# Fitting a minibinder to a helical face of a hemerythrin family protein

A helical surface that mixes exposed hydrocarbon with charged groups poses a double problem: a partner must cover the nonpolar side chains while leaving the charges access to water or a polar neighbour. The hemerythrin family protein from Treponema primitia presents such a surface, here to a 67-residue minibinder. Every structure and verdict on binding below comes from prediction, and none has been checked by experiment.

Target sequence: MDDHEIVKWSPTYSIGIRIVDEQHQGLIRLTNELFISCLKGGEVANARFLKTIRETVQYVQFHFATEEAIQKRVHYPDYAAHKKEHESFVKEVLLSVAEFNSGKKFLPNKFAKYLRDWVLTHIAVSDKKLGDYIQTLREKASRSGQGAKAPVRAGN

Starting binder: QTLSPEDREFANGLVDKAEEHVASMEDLDEARQIIRGIKRFLRDNGLLTPDDRRRLDRMMRAVDRRQ

Co-folded model of the target and the binder:
Amino acid sequence: MDDHEIVKWSPTYSIGIRIVDEQHQGLIRLTNELFISCLKGGEVANARFLKTIRETVQYVQFHFATEEAIQKRVHYPDYAAHKKEHESFVKEVLLSVAEFNSGKKFLPNKFAKYLRDWVLTHIAVSDKKLGDYIQTLREKASRSGQGAKAPVRAGN
Amino acid sequence: QTLSPEDREFANGLVDKAEEHVASMEDLDEARQIIRGIKRFLRDNGLLTPDDRRRLDRMMRAVDRRQ
Repeated sequence: MDDHEIVKWSPTYSIGIRIVDEQHQGLIRLTNELFISCLKGGEVANARFLKTIRETVQYVQFHFATEEAIQKRVHYPDYAAHKKEHESFVKEVLLSVAEFNSGKKFLPNKFAKYLRDWVLTHIAVSDKKLGDYIQTLREKASRSGQGAKAPVRAGN
Repeated sequence: QTLSPEDREFANGLVDKAEEHVASMEDLDEARQIIRGIKRFLRDNGLLTPDDRRRLDRMMRAVDRRQ
């Protein structure tokens, strides 16, 4: 196994929202487990792929709903673009499942690489932009509410 | 025989996501690929209920009408 192929959680991935950060750590763990299973051989990888798909469906339902609710609450300007990233992910999951049933050779490895790349791009870029936007709102609220006053907490 | 609650939830969730996505897809060949593939996946893993089969068949007819 090449350690450079797994994703390690970094504090720089945090977007400042605990429930979202916890969900991201779960996806990172799921990604790494699939990748490691691919190195162990086809039967192990196939069993892990099925578990990974079950967890990914749950992740899509719970995590995307959590993020989209936050984006609506804060009137996030990039909501439409962010939602399209979520929709593209769902499509790739559906296509991966569609391909799995007849061609089991190397399919889990292809999906593992896709999931890793998506995690690194989506979490580190798109979700981080959401986190930065929320921080901007907190700073504007602090300045509008008299900068001398102590912290003003947005309802995050 | 009958699916466990976990297997039923998984199968239904997968069909739900396919339905949502396929309804708005512009690439109709890709939409058909997804519907056929999900149906085959569920059947081959013993997860295809009669209700989900009917849903997937209805989804295919809807895609065909858009063509």

In the starting model, the binder's first helix places Phe10 against target Ile53 and Arg54, Lys17 against Val60, and His21 against Glu87, Lys91 and Leu94. Its second helix lays Ile34, Ile38 and Phe41 along a nonpolar strip that includes target Leu94, Leu95, Val97 and Phe100. Binder Asp7 and Glu30 form salt bridges with target Arg54 and Lys91, respectively.

Each variant is made from, and compared with, the best design so far, called the template. Replacements always refer to the binder.

## G37V

The G37V variant underperforms in silico by a wide margin. Gly37, in the second helix, just grazes target Ala98, and with valine there the binder cannot be placed with confidence. Glycine has only a hydrogen for a side chain, so it probably permits a close approach that valine obstructs. The starting design remains the template.

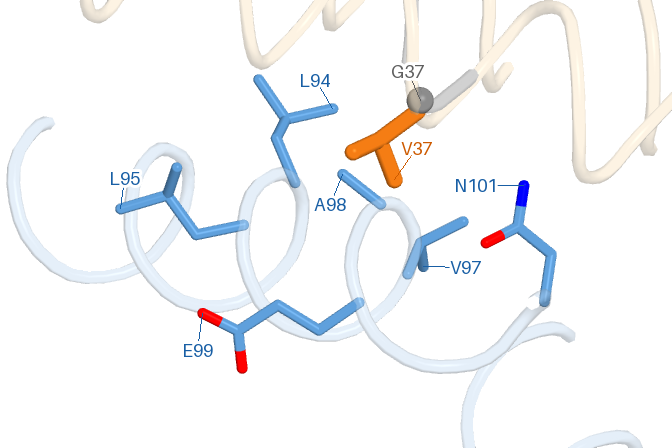
G37V overlaid on the template's pose near target Leu94, Val97 and Ala98, with the old residue gray, the new one orange and the target blue. In every panel, a dashed line is a polar contact in that particular model; only those that persist from model to model count as bonds in the text.

## L47I

The predicted effect of L47I is strongly negative, and leucine stays. Leu47 lies in a binder loop and only brushes target Arg54, while isoleucine makes no consistent target contact. That small difference does not explain so large a loss. Branching closer to the backbone may disturb the loop.

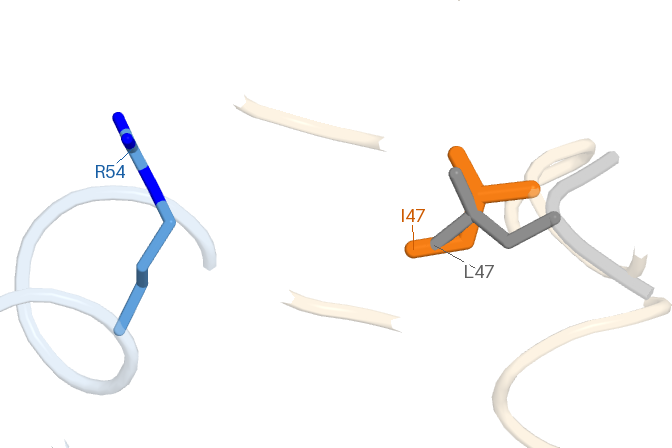
L47I beside target Arg54.

## F41Y

With F41Y, the binder underperforms in silico, so phenylalanine is retained. Phe41, in the second helix, rests against target Leu50, Val97 and Phe100; tyrosine exchanges Phe100 for Asn101. Binder Phe10 also trades target Ile53 for Gln58, and Ile38 gains Leu94. The added hydroxyl seems poorly suited to this nonpolar pocket and may shift the binder's seating.

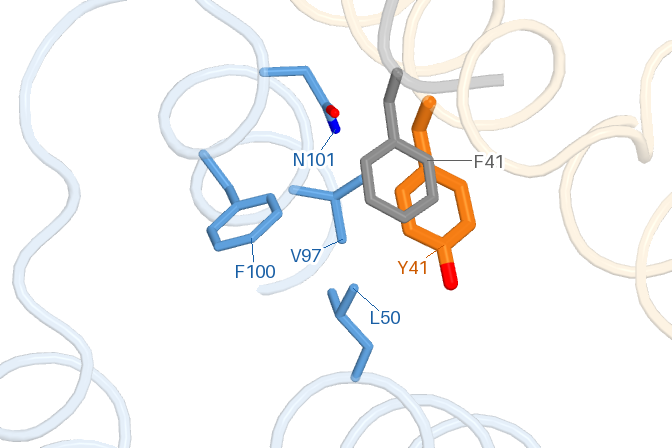
F41Y among target Leu50, Val97, Phe100 and Asn101.

## I38M

I38M has a large negative predicted effect and is discarded. Ile38, in the second helix, sits firmly against target Val97, whereas methionine only skims Leu94, Val97 and Ala98. Both are hydrophobic, which suggests that shape matters: a long, flexible chain substitutes poorly for a compact, branched one.

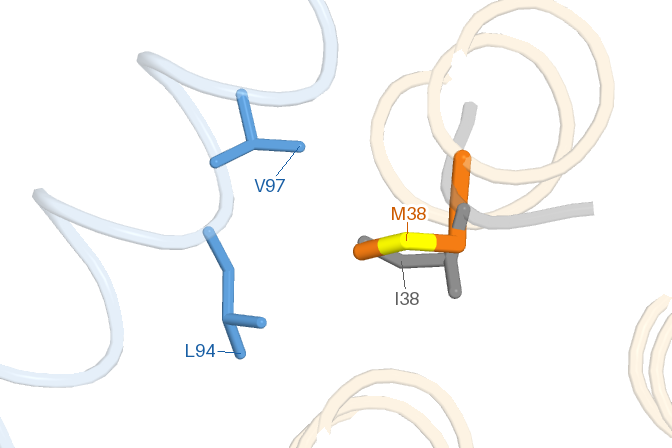
I38M facing target Leu94 and Val97.

## F10E, L14N and I38M

Combining F10E, L14N and I38M gives a variant that severely underperforms in silico and is dropped. No reliable pose emerges. In the template's first helix, Phe10 covers target Ile53 and Arg54, and Leu14 lightly touches Val57, Leu94 and Val97. Polar groups are plausibly costly there, but I38M is damaging by itself, so their share is unknown.

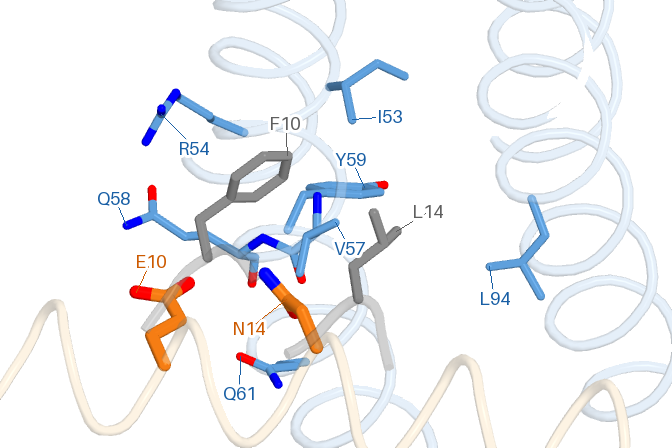
F10E and L14N overlaid on the template's pose near target Ile53, Arg54, Val57 and Leu94.

## I35V

The I35V variant outperforms the starting design in silico and becomes the template. Neither isoleucine nor valine at this second-helix position touches the target consistently, so the contacts offer no explanation. Removing one carbon may adjust how the binder's own helices pack.

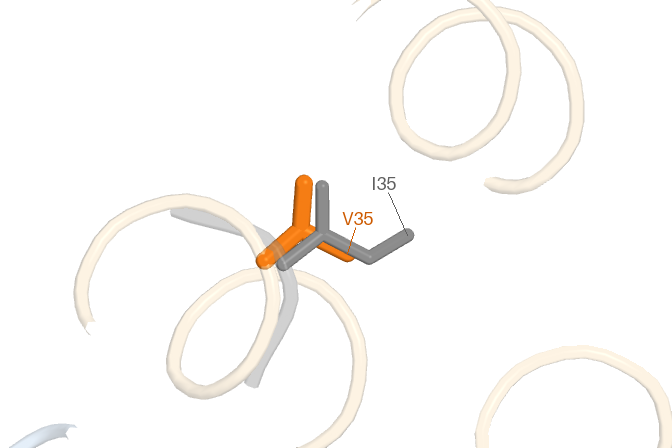
I35V, with no target residue near enough to be drawn.

## E6D, H21Q and N45Q

Together, E6D, H21Q and N45Q have a positive predicted effect, and all three enter the template. In the first helix, His21 lies against target Glu87, Val90 and Leu94; glutamine hydrogen-bonds to the Glu87 backbone and rests on Lys91 and Leu94. Asp6 grazes Arg54, where Glu6 had no regular contact. In the second helix, Gln45 extends asparagine's light touch on Leu50 to Phe100 and Asn101.

Binder Leu14, Met25 and Gln33 also settle against target Val97, Lys91 and Leu95, respectively. Glutamine's flexible amide looks well suited to the polar border of the site, but no replacement can be credited separately.

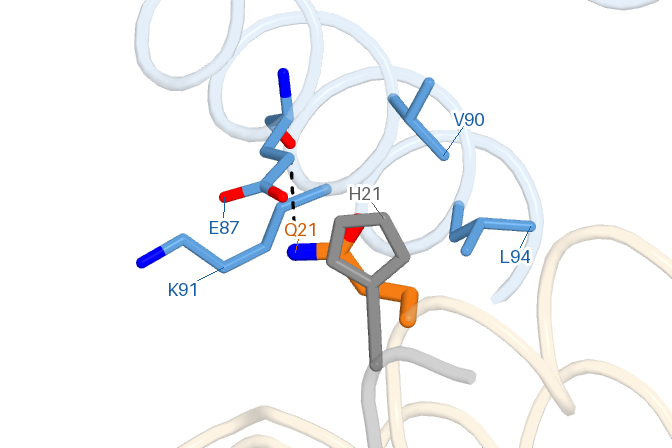
H21Q among target Glu87, Val90, Lys91 and Leu94.

## A18V, D44L and L47Y

For A18V, D44L and L47Y together, the predicted effect is negative, and none is kept. Val18, in the first helix, meets target Leu94 as alanine does. Leu44, in the second, presses on Asn101, which aspartate only brushed, and Tyr47 turns a glancing contact with Arg54 into a hydrogen bond. However, binder Leu14 loses target Val97. New peripheral contacts may not repay looser central packing, though the responsible replacement is uncertain.

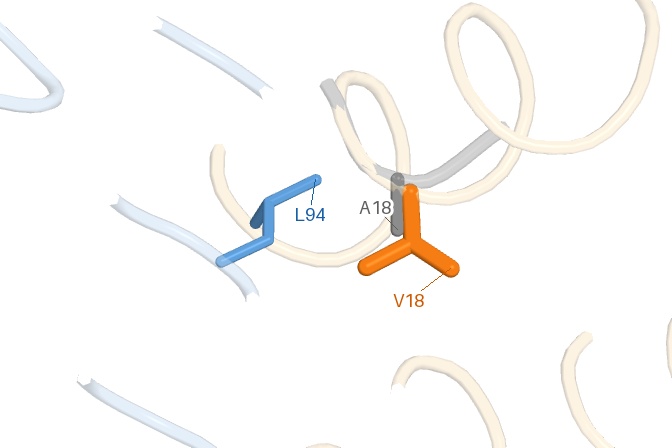
A18V against target Leu94.

## R40Y

R40Y leaves predicted performance essentially unchanged, and the template stands. Arg40, in the second helix, leans on target Ser102 in this template; the tyrosine variant instead makes a backbone hydrogen bond with Asn101. The positive charge appears dispensable at this edge of the site.

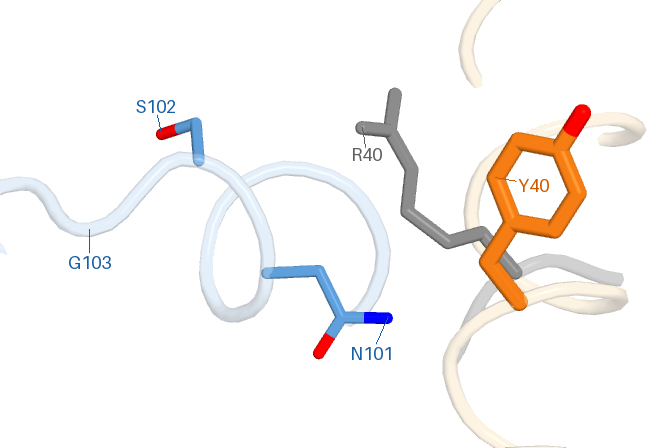
R40Y near target Asn101, Ser102 and Gly103.

## R40K

The R40K variant is level with the template in silico and is not adopted. Lysine preserves the charge but rests against target Asn101 instead of Ser102. With tyrosine also tolerated, position 40 seems to place few demands on its side chain.

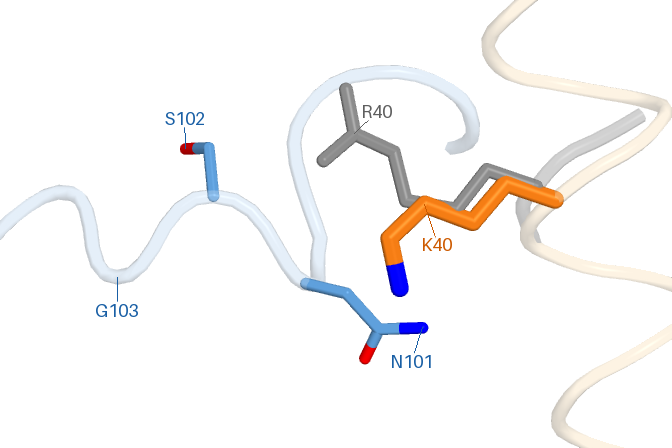
R40K near target Asn101, Ser102 and Gly103.

## D7Y, G13A and E30F

The variant carrying D7Y, G13A and E30F underperforms heavily in silico and is set aside. It has no dependable pose. The replacements remove the acids that pair with target Arg54 and Lys91, and add a methyl group where the first helix passes close to Val57 and Gln61. Lost charge pairing or added bulk could be responsible; this variant cannot distinguish them.

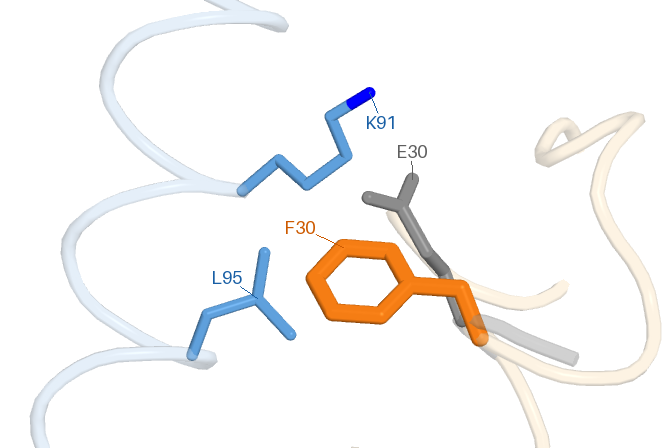
E30F overlaid on the template's pose near target Lys91 and Leu95.

## A18I

On its own, A18I has a sharply negative predicted effect, so alanine stays. Isoleucine still touches target Leu94, and binder Asp6 gains a backbone hydrogen bond with Arg54, but Leu14 loses Val97. The same loss accompanied valine at position 18. A larger, branched side chain here probably props the first helix away from the nonpolar strip.

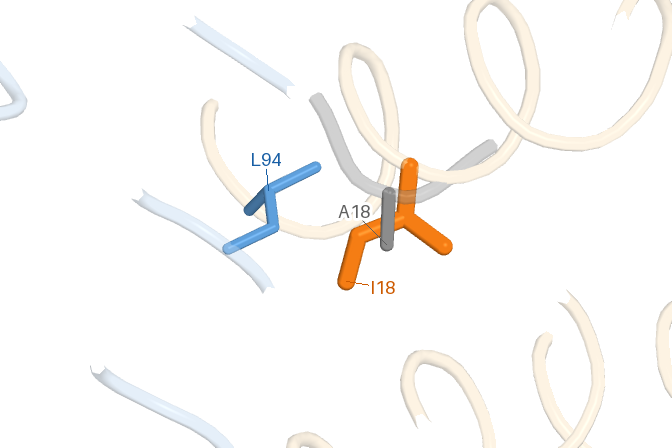
A18I against target Leu94.

## M25E

M25E is neutral in silico and is not carried forward. Met25, in a binder loop, lies against target Lys91, and glutamate converts this contact into a salt bridge. Meanwhile, binder Ala18 loses target Leu94. An exposed ion pair competes with water, so it may bring little more than the packing it displaces.

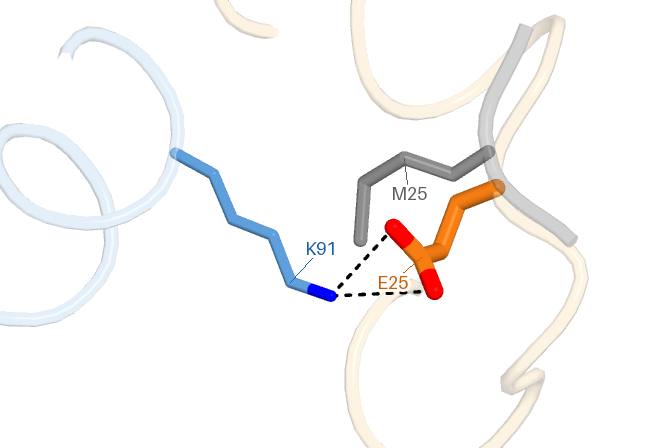
M25E beside target Lys91.

## I38V

Predicted performance hardly moves with I38V, and the template keeps isoleucine. Valine only grazes target Leu94 and Val97, where isoleucine sits firmly on Val97. Methionine also made light contacts yet fared far worse, so the tolerated feature may be the branching next to the backbone that valine and isoleucine share.

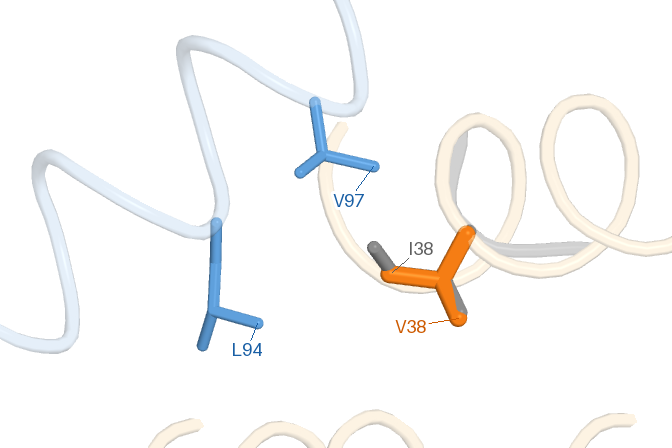
I38V facing target Leu94 and Val97.

## K17L

With K17L, the binder outperforms the template in silico, and this variant takes its place. Lys17, in the first helix, lies across target Val60, Gln61 and Val90. Leucine keeps both valines and exchanges Gln61 for Val57. This cluster of valines offers no partner for a charge, so a fully nonpolar side chain probably covers it at less cost.

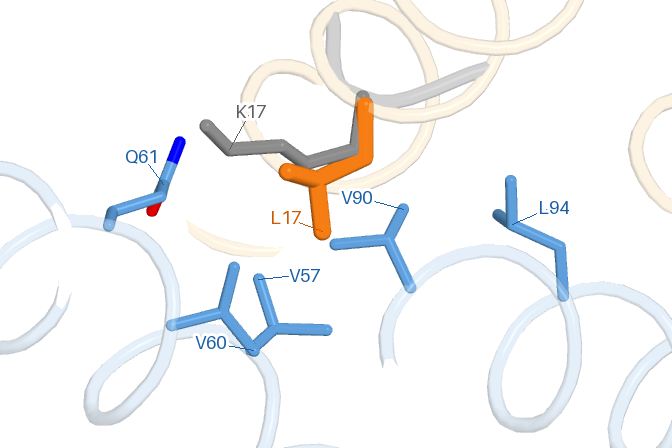
K17L among target Val57, Val60, Gln61 and Val90.

## E9G

E9G has no appreciable predicted effect, and glutamate remains. Glu9, in the first helix, only brushes target Gln58, and glycine makes no regular contact. The side chain appears to contribute little to the interface, although glycine is generally a poor helix former.

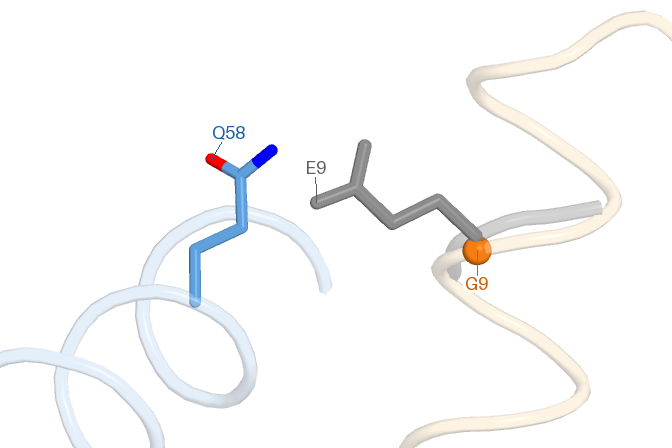
E9G near target Gln58.

## E30F

Made alone, E30F matches the template in silico and is not retained. This second-helix position gives up its salt bridge with target Lys91, and the new ring lies on Leu95. Binder Gln21 loses its hydrogen bond to Glu87, and Gln33 loses Leu95. Nonpolar packing may offset these losses. The result suggests that E30F alone does not account for the earlier result with D7Y and G13A, although the template has since changed.

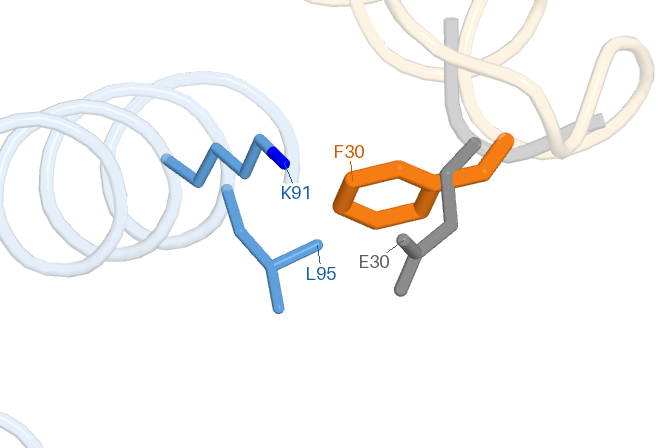
E30F near target Lys91 and Leu95.

## G13T, L17I and D44A

The net predicted effect of G13T, L17I and D44A is negligible, leaving the template unchanged. Thr13 rests on target Val57 and Gln61, which glycine only grazed. Ile17 keeps Val57 and Val60 but trades Val90 for Leu94. Ala44 meets Asn101 more closely than aspartate does, and binder Gln45 gains a hydrogen bond to that residue. Gains and losses may cancel, but position 13 can evidently hold a small side chain in this setting.

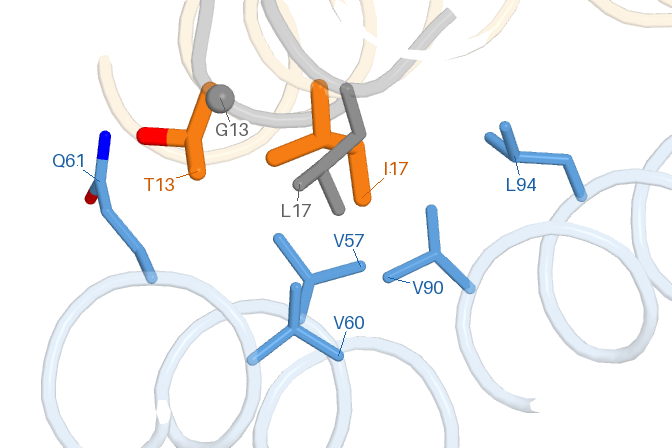
L17I and G13T near target Val57, Val60, Gln61, Val90 and Leu94.

## What the target asks of a binder

The best design is the K17L variant, which also carries E6D, H21Q, I35V and N45Q. It far outperforms the starting binder in silico, and its interface is modelled with confidence.

Final binder: QTLSPDDREFANGLVDLAEEQVASMEDLDEARQIVRGIKRFLRDQGLLTPDDRRRLDRMMRAVDRRQ

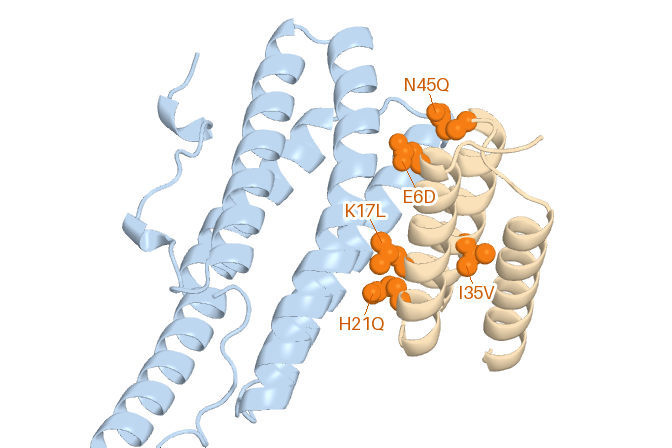
The final complex, with the target pale blue, the binder pale orange and side chains that differ from the start shown as orange spheres.

The predictions favor a nonpolar centre of closely fitted side chains. On the binder's first helix, Phe10 covers target Ile53, Arg54 and Val57, Leu14 meets Val97, and an aliphatic residue at 17 covers the valine cluster. On the second, Ile34 lies on Leu94 and Leu95, position 38 takes isoleucine or valine against Val97, and Phe41 fits against Leu50, Val97 and Phe100. Small residues belong at 18 and 37, where the two proteins appear to approach closely.

Around this centre, the favored design pairs Asp7 with target Arg54 and Glu30 with Lys91, and hydrogen-bonds Gln21 to the Glu87 backbone. The Glu30 bridge is replaceable, positions 9, 25 and 40 tolerate change, and extra contacts at the rim do not reliably help.

The predictions argue against branched bulk at 18 or 37, methionine at 38 and tyrosine at 41. They also favor Val35 and Leu47 over isoleucine at either position, so residues that scarcely meet the target still deserve attention.